# Shaping an antibody against a Saprospira protein

The target is a muconolactone isomerase domain-containing protein from Saprospira.

Target sequence, with residues cited unprefixed: MENYYMLEFEVPAEMQSHVEARSAEHHAKVEELMAQGRIQSFSYSANALRSWAIVRASSAIEVMRLIQELPLQDCMIPSIISLESHHAAAPALAVAAQ

Starting Fv, with the heavy (H:) and light (L:) chains each numbered sequentially: VH: QVQLQQSGAELVKPGASVKLSCKASGYNFISSASYWVKQRPGQGLEWIGEIWPFNDLTNFNEKFKSKATLTVDKSSSTAYMQLSSLTSEDSAVYYCTRGPHLEYWGQGTLVTVSA VL: DIQMTQSPASLSVSVGETVTITCRASENVGDKLAWYQQKQGKSPQLLVYAASKLADGVPSRFSGSGSGTQYSLKINSLQSEDFGSYYCQHNRSDWITFGGGTKLEIK

A model of the two together, with the target as the first chain:
Amino acid sequence: MENYYMLEFEVPAEMQSHVEARSAEHHAKVEELMAQGRIQSFSYSANALRSWAIVRASSAIEVMRLIQELPLQDCMIPSIISLESHHAAAPALAVAAQ
Amino acid sequence: QVQLQQSGAELVKPGASVKLSCKASGYNFISSASYWVKQRPGQGLEWIGEIWPFNDLTNFNEKFKSKATLTVDKSSSTAYMQLSSLTSEDSAVYYCTRGPHLEYWGQGTLVTVSA
Amino acid sequence: DIQMTQSPASLSVSVGETVTITCRASENVGDKLAWYQQKQGKSPQLLVYAASKLADGVPSRFSGSGSGTQYSLKINSLQSEDFGSYYCQHNRSDWITFGGGTKLEIK
Repeated sequence: MENYYMLEFEVPAEMQSHVEARSAEHHAKVEELMAQGRIQSFSYSANALRSWAIVRASSAIEVMRLIQELPLQDCMIPSIISLESHHAAAPALAVAAQ
Repeated sequence: QVQLQQSGAELVKPGASVKLSCKASGYNFISSASYWVKQRPGQGLEWIGEIWPFNDLTNFNEKFKSKATLTVDKSSSTAYMQLSSLTSEDSAVYYCTRGPHLEYWGQGTLVTVSA
Repeated sequence: DIQMTQSPASLSVSVGETVTITCRASENVGDKLAWYQQKQGKSPQLLVYAASKLADGVPSRFSGSGSGTQYSLKINSLQSEDFGSYYCQHNRSDWITFGGGTKLEIK
């Protein structure tokens, strides 16, 4: 009953110093959510002032609540897209499990 | 600093509707929901529902789905809750609250439904 | 939907005593559990979030804990300003549910 969502976060240029100030706290929270299996992947581009995440959730409400947990949520503009399918290269050690 | 200012007390007749407001300041509405909670006199807290300003997505306690309508005016950072077909069971204090842990609360709006 | 059973419903205690309030969930809610204090005539105030983290400004005599489906709020050396009502709350599912509350009264 779980779905995949693509999250895109845009960082307004005026917020860049706020992002830098809290980036360590944000990264720690992202790692926590990845360990829980709620975030599947996370990517950031300083050049584009954007980040991306793929999340597993049972509803869009769960995705929205996950976004509220993020330390940088006040500094970013989210976009949420429901994914029909999600395929990723498995790590070599994990391939046999799924 | 985060502040949630709710509209004033309402005295209304059975069968009428009322629209309550909650104006937010000091808080970014990006990724920020407004939550609504009911408390009858001398009783506990009951979650009504939530609305997300950037996409108007709503989620309700099933008990309130036909009772409450949630809306947002993004330009004024104000959330609204309309309660319809009022009965004496709707007499309560209604709170708005925000934040990932519902840590910011308005002062509450007393609604009294009286013939 | 996850049910929350909070106990006791009320408790009469003296200043200086240690109090434990419990909240039992019908399913594991993980760290999606919070505790709120509501003083007479006031809005609720967050005490504990993520099961065990104190909110800013909350005195260290308050502590939250929990394992499995059982969660507790402990108040050490109760002060006169601690009287009021206490609620647990979860948001593990799409639903937000408050416990039935515990009224803490001065003996």

Every structure and outcome here comes from computational prediction rather than a laboratory measurement.

## CDR-H1 and the charged contacts

Problem: The backbone of H:A33 hydrogen-bonds to Q68, while L:K32 forms a salt bridge with E69 and sits near the like-charged R38. What do H:A33G and L:K32R do?

Solution: The variant is predicted to improve binding and becomes the baseline. Glycine keeps the backbone bond, arginine pairs with E62 instead, and L:K53 gains a salt bridge to E32. The rearranged charges may help, though neither substitution is tested alone.

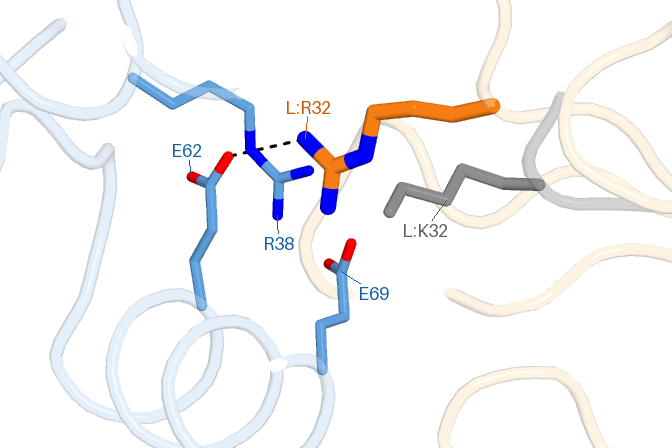
L:K32R near R38, E62 and E69, with the old side chain gray, the new one orange and target residues blue. Dashes in these pictures mark polar contacts in a single prediction; the text follows the consensus of the predictions, so the two can differ.

Problem: H:E50 pairs with R65 and rests against I61. L:D94 hydrogen-bonds to S58, S59 and, through its backbone, R65, and lies near E62. How do H:E50D and L:D94Y fare?

Solution: They rank far worse, and the baseline stays. The model cannot place this variant reliably, so any reason is speculative: shortening one acid and removing another may leave R65 poorly matched.

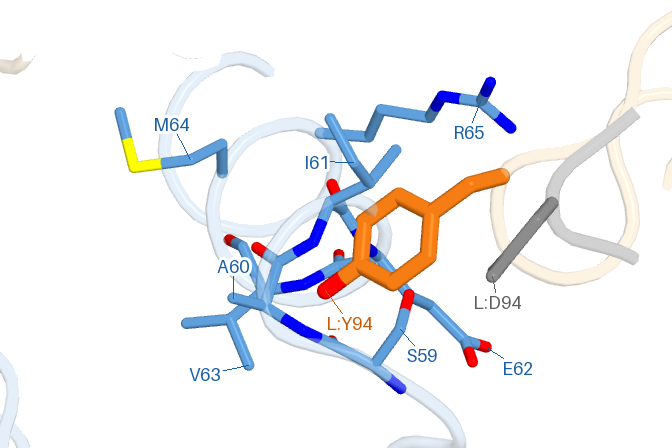
L:D94Y laid onto the earlier design's pose, beside S59 through R65.

Problem: H:S31 hydrogen-bonds to Q73. What happens with H:S31L?

Solution: By the model, this variant is far more likely to bind, and it is carried forward. Leucine lies against P78, and H:N55 now touches M64. Covering the nonpolar proline ring is probably worth more than serine's hydrogen bond.

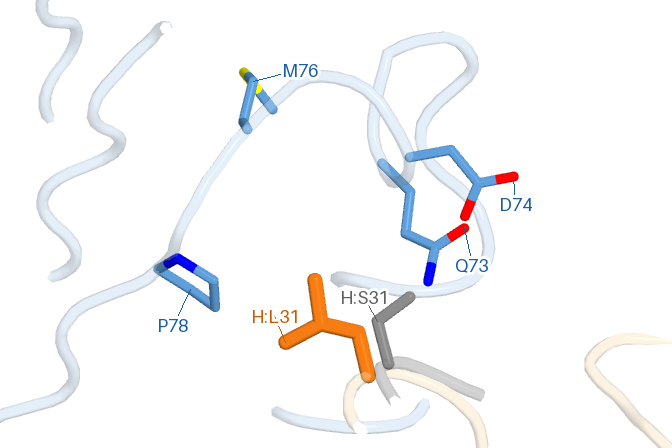
H:S31L with Q73, D74, M76 and P78.

Problem: H:S32 hydrogen-bonds to Q68, and H:T58 only grazes I61. What is the effect of H:S32Y with H:T58S?

Solution: The pair ranks worse and is dropped. Tyrosine lies along Q68, Q73 and D74, trading the Q68 hydrogen bond for bonds to the latter two, while H:S58 stays marginal. These richer contacts do not explain the decline.

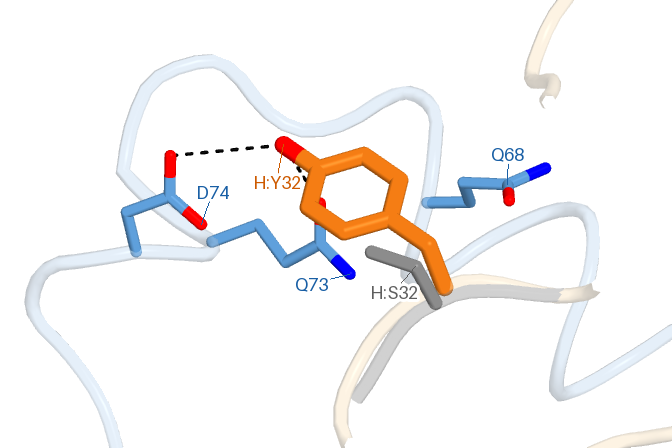
H:S32Y with Q68, Q73 and D74.

## The loops around R65 and Q68

Problem: H:P100 contacts Q68 and E69, and L:I96 leans on R65. Where do H:P100L and L:I96W leave the design?

Solution: It ranks about level, so the baseline is unchanged. Both new side chains touch R65, but L:R32 loses its salt bridge to E62 and L:D94 its bond to S58. Gains and losses may cancel.

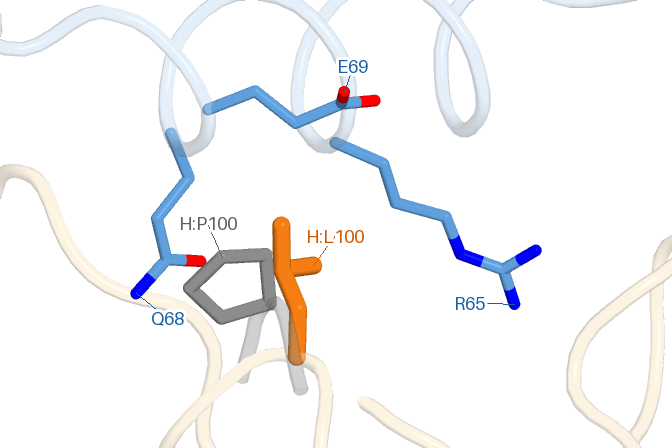
H:P100L with R65, Q68 and E69.

Problem: H:L31 rests on P78, H:Y35 skims R65 and Q68, and the backbone of L:S93 bonds to R65. What comes of H:L31K, H:Y35F and L:S93M?

Solution: Predicted binding hardly moves, and none is kept. Lysine bonds through its backbone to Q73 and also to the backbone of M76. Phenylalanine stays peripheral, while methionine meets S58 and makes a backbone bond to E62. These contacts may offset the lost P78 packing.

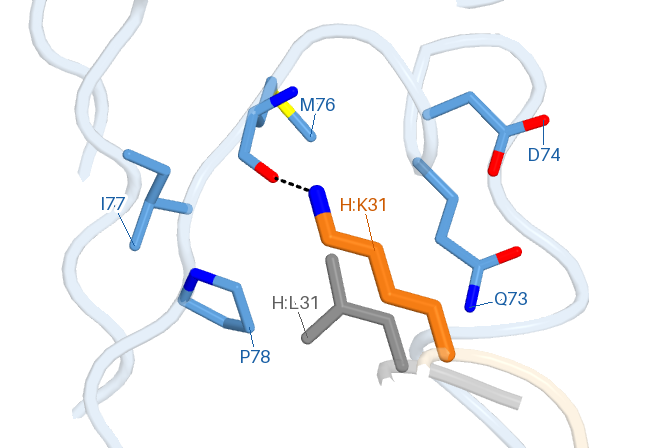
H:L31K beside Q73, D74 and M76 through P78.

Problem: With H:L31 on P78, H:Y35 at the fringe of R65 and Q68, and H:E50 against I61 and paired with R65, how do H:L31I, H:Y35N and H:E50Y perform?

Solution: The variant is far less likely to bind, by the model, and is discarded. No dependable complex emerges. Removing the acid facing R65 is a plausible cause, but the other substitutions could contribute.

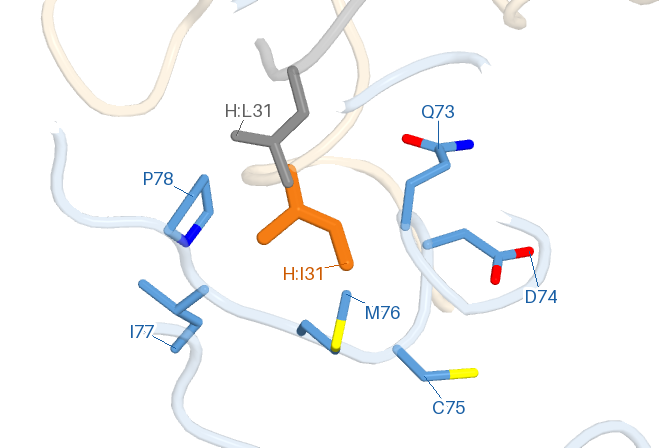
H:L31I beside Q73 through P78.

Problem: H:L57 covers A60 and I61. L:R32 pairs with E62, close to the positive R38 and R65. What follows from H:L57M and L:R32L?

Solution: Predicted binding is sharply impaired, so the baseline holds. Methionine keeps I61 but not A60, leucine only brushes R38, and H:F54 leaves M64. Thinner nonpolar packing and a leucine in charged surroundings could both matter.

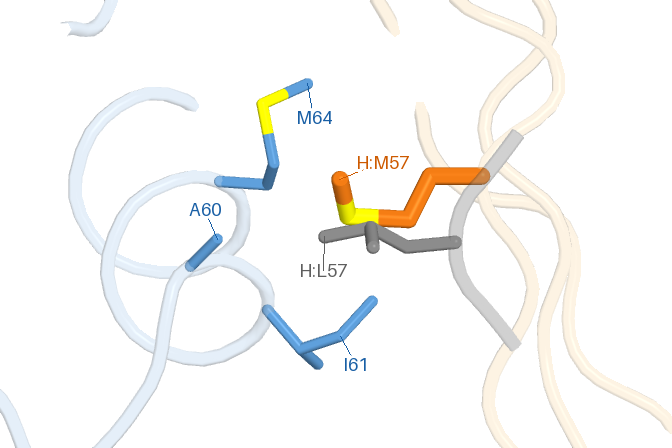
H:L57M with A60, I61 and M64.

## The patch around M64 and P78

Problem: H:L31 sits against P78. What does H:L31W do there?

Solution: It ranks far worse, and leucine stays. Tryptophan reaches I77 as well as P78, but H:N55 loses M64. The bulky ring may displace the neighboring loop, suggesting that this site favors a hydrophobic side chain of moderate size.

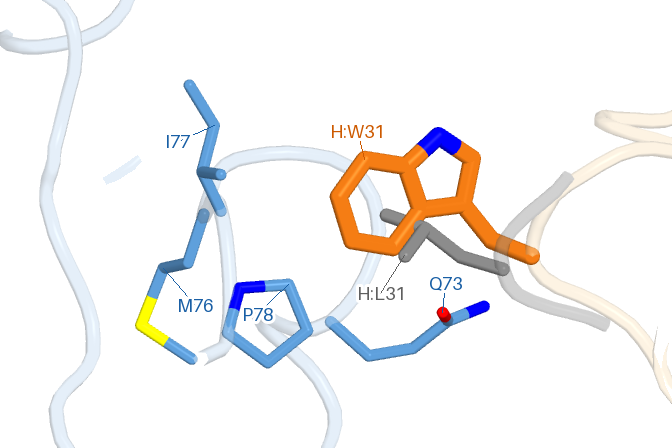
H:L31W with Q73, M76, I77 and P78.

Problem: H:W52 spans M64, R65 and Q68, and L:N91 lightly touches E62 and R65. L:D94, near E62, bonds to S58, S59 and R65. How do H:W52Y, L:N91Q and L:D94K compare?

Solution: They are predicted to impair binding and are set aside. Tyrosine trades R65 for I61 and hydrogen-bonds to Q68, while glutamine stays marginal. Lysine retains only the backbone bond to R65, and L:R32 loses E62. A positive charge beside R65 may be unwelcome.

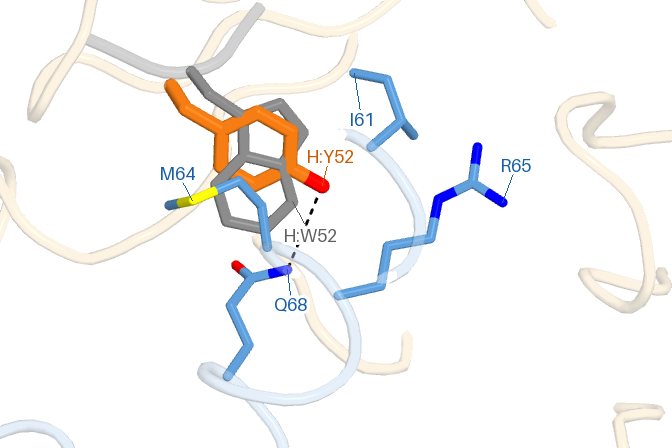
H:W52Y with I61, M64, R65 and Q68.

Problem: H:W52 lies across M64, R65 and Q68, H:F54 touches M64 and P78, and H:P100 meets Q68 and E69. What about H:W52Y, H:F54I and H:P100L?

Solution: This combination ranks better and becomes the baseline. Tyrosine holds M64 and Q68, isoleucine P78, and leucine R65 and E69. H:L31 moves from P78 to D74 and gains a backbone bond to Q68. The smaller CDR-H2 side chains may let CDR-H1 settle differently, though the credit is shared.

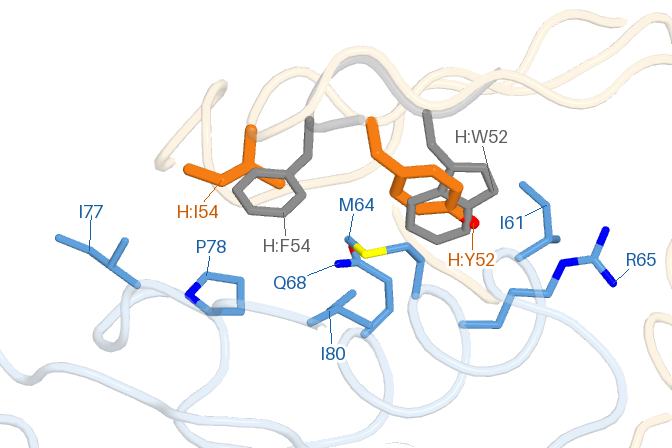
H:W52Y and H:F54I with I61, M64, R65, Q68, I77, P78 and I80.

## The helical face from I61 to D74

Problem: H:E50 pairs with R65, H:N59 touches I61, and L:R32 pairs with E62 near R38 and R65. What results from H:E50D, H:N59T and L:R32Y?

Solution: The model finds binding less likely, and the baseline remains. Aspartate keeps the salt bridge, threonine keeps I61, and tyrosine hydrogen-bonds to R38 and E69. The cost may come from losing the E62 pairing, or from H:L100 slipping off R65.

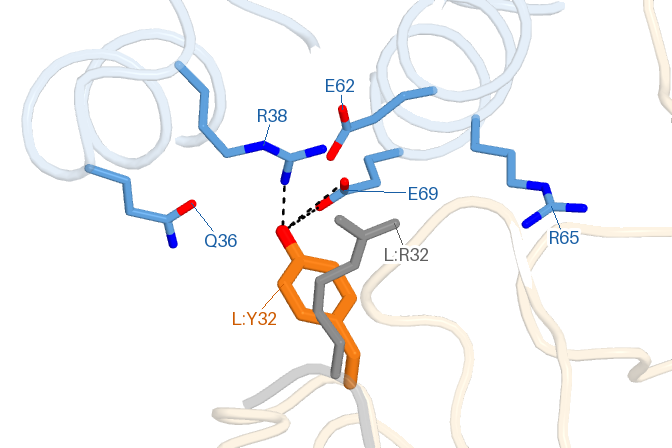
L:R32Y with Q36, R38, E62, R65 and E69.

Problem: H:S32 now only skirts Q68 and Q73, L:W95 brushes R65, and L:I96 presses against it. How do H:S32Y, L:W95P and L:I96W fare?

Solution: The variant is predicted to improve binding and takes over as the baseline. Tyrosine lies on Q73 and D74, bonding to D74. Proline makes no lasting contact, tryptophan covers R65, and L:D94 gains a salt bridge to R65 as L:R32 loses E62. Unlike in its earlier appearance, H:S32Y has no Q68 hydrogen bond to displace, which may help, though its companions differ too.

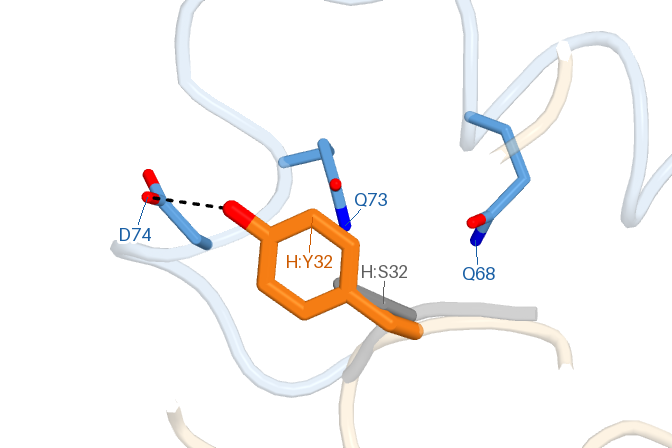
H:S32Y with Q68, Q73 and D74.

Problem: H:Y32 contacts Q73 and hydrogen-bonds to D74, while H:Y52 covers I61, M64 and Q68. What do H:Y32N and H:Y52D change?

Solution: The design ranks far worse, so both tyrosines stay. Asparagine bonds to Q73, aspartate touches only M64, and H:L31 loses its backbone bonds. Small polar side chains probably cannot replace the rings' broad packing.

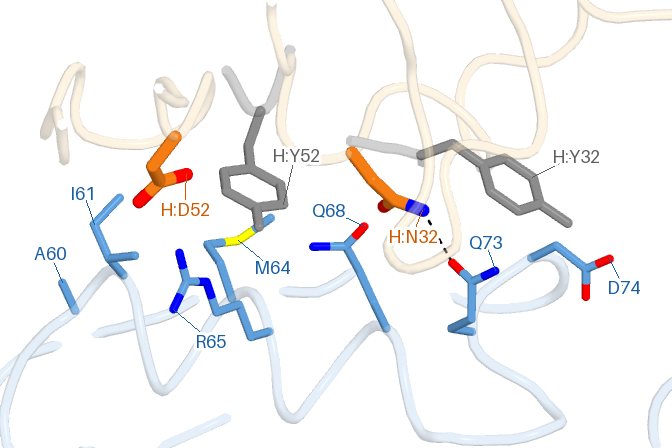
H:Y52D and H:Y32N with I61, M64, Q68, Q73 and D74.

Problem: H:L31 touches D74 and M76, with backbone bonds to Q68 and Q73. H:S34 has no persistent target contact, and L:W96 rests on R65. What happens with H:L31K, H:S34I and L:W96I?

Solution: Predicted binding weakens, and the baseline stands. Lysine bonds to Q73 and the backbone of D74 but gives up leucine's packing. H:I34 stays out of contact, L:I96 only grazes R65, and H:Y52 and H:I54 lose Q68 and M64, respectively. Looser packing overall is a likely reason.

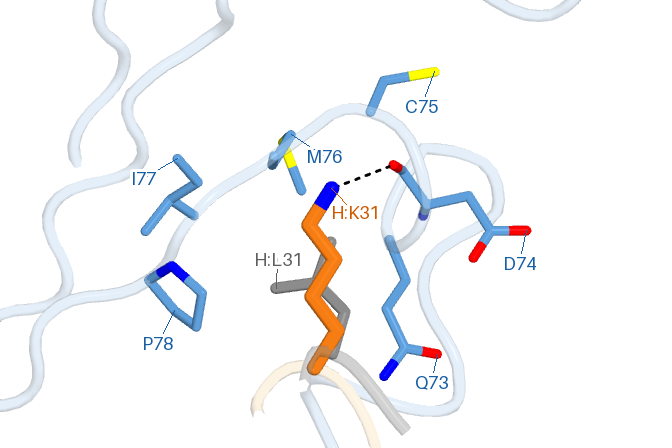
H:L31K beside Q73 through P78.

## The whole interface

The best design carries H:S31L, H:S32Y, H:A33G, H:W52Y, H:F54I, H:P100L, L:K32R, L:W95P and L:I96W. It ranks far better than the start, with a confidently predicted interface.

Final sequence: VH: QVQLQQSGAELVKPGASVKLSCKASGYNFILYGSYWVKQRPGQGLEWIGEIYPINDLTNFNEKFKSKATLTVDKSSSTAYMQLSSLTSEDSAVYYCTRGLHLEYWGQGTLVTVSA VL: DIQMTQSPASLSVSVGETVTITCRASENVGDRLAWYQQKQGKSPQLLVYAASKLADGVPSRFSGSGSGTQYSLKINSLQSEDFGSYYCQHNRSDPWTFGGGTKLEIK

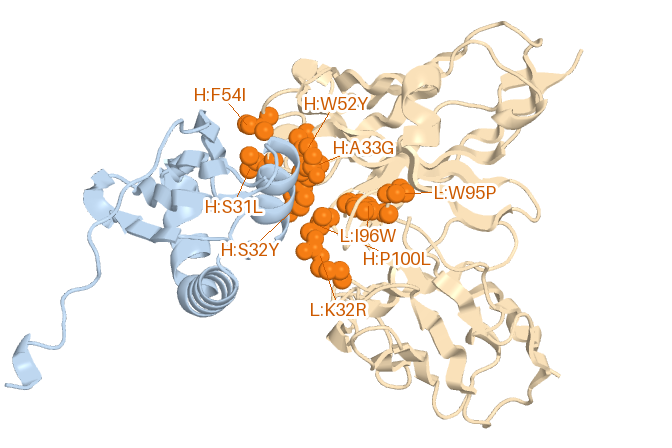
The final complex, with the target pale blue, the binder pale orange and side chains that differ from the start as orange spheres.

The predictions favor surrounding R65 with acids, H:E50 and L:D94, and with nonpolar bulk from L:W96 and H:L100. Across A60, I61, M64 and P78, they favor packing by an aromatic H:Y52 and the aliphatic H:I54 and H:L57. Toward Q68, Q73 and D74, they favor backbone hydrogen bonds from H:L31 and H:G33, with a tyrosine at H:32 when its surroundings suit it.

Leucine at H:31 has the clearest support, since it is tested alone against both serine and tryptophan. Avoid tryptophan there. Combined substitutions also argue, less directly, against small polar replacements for H:Y32 and H:Y52, removing the acids near R65, and uncharged replacements for L:R32. More contacts do not always mean better predicted binding, so judge each substitution alongside its neighbors.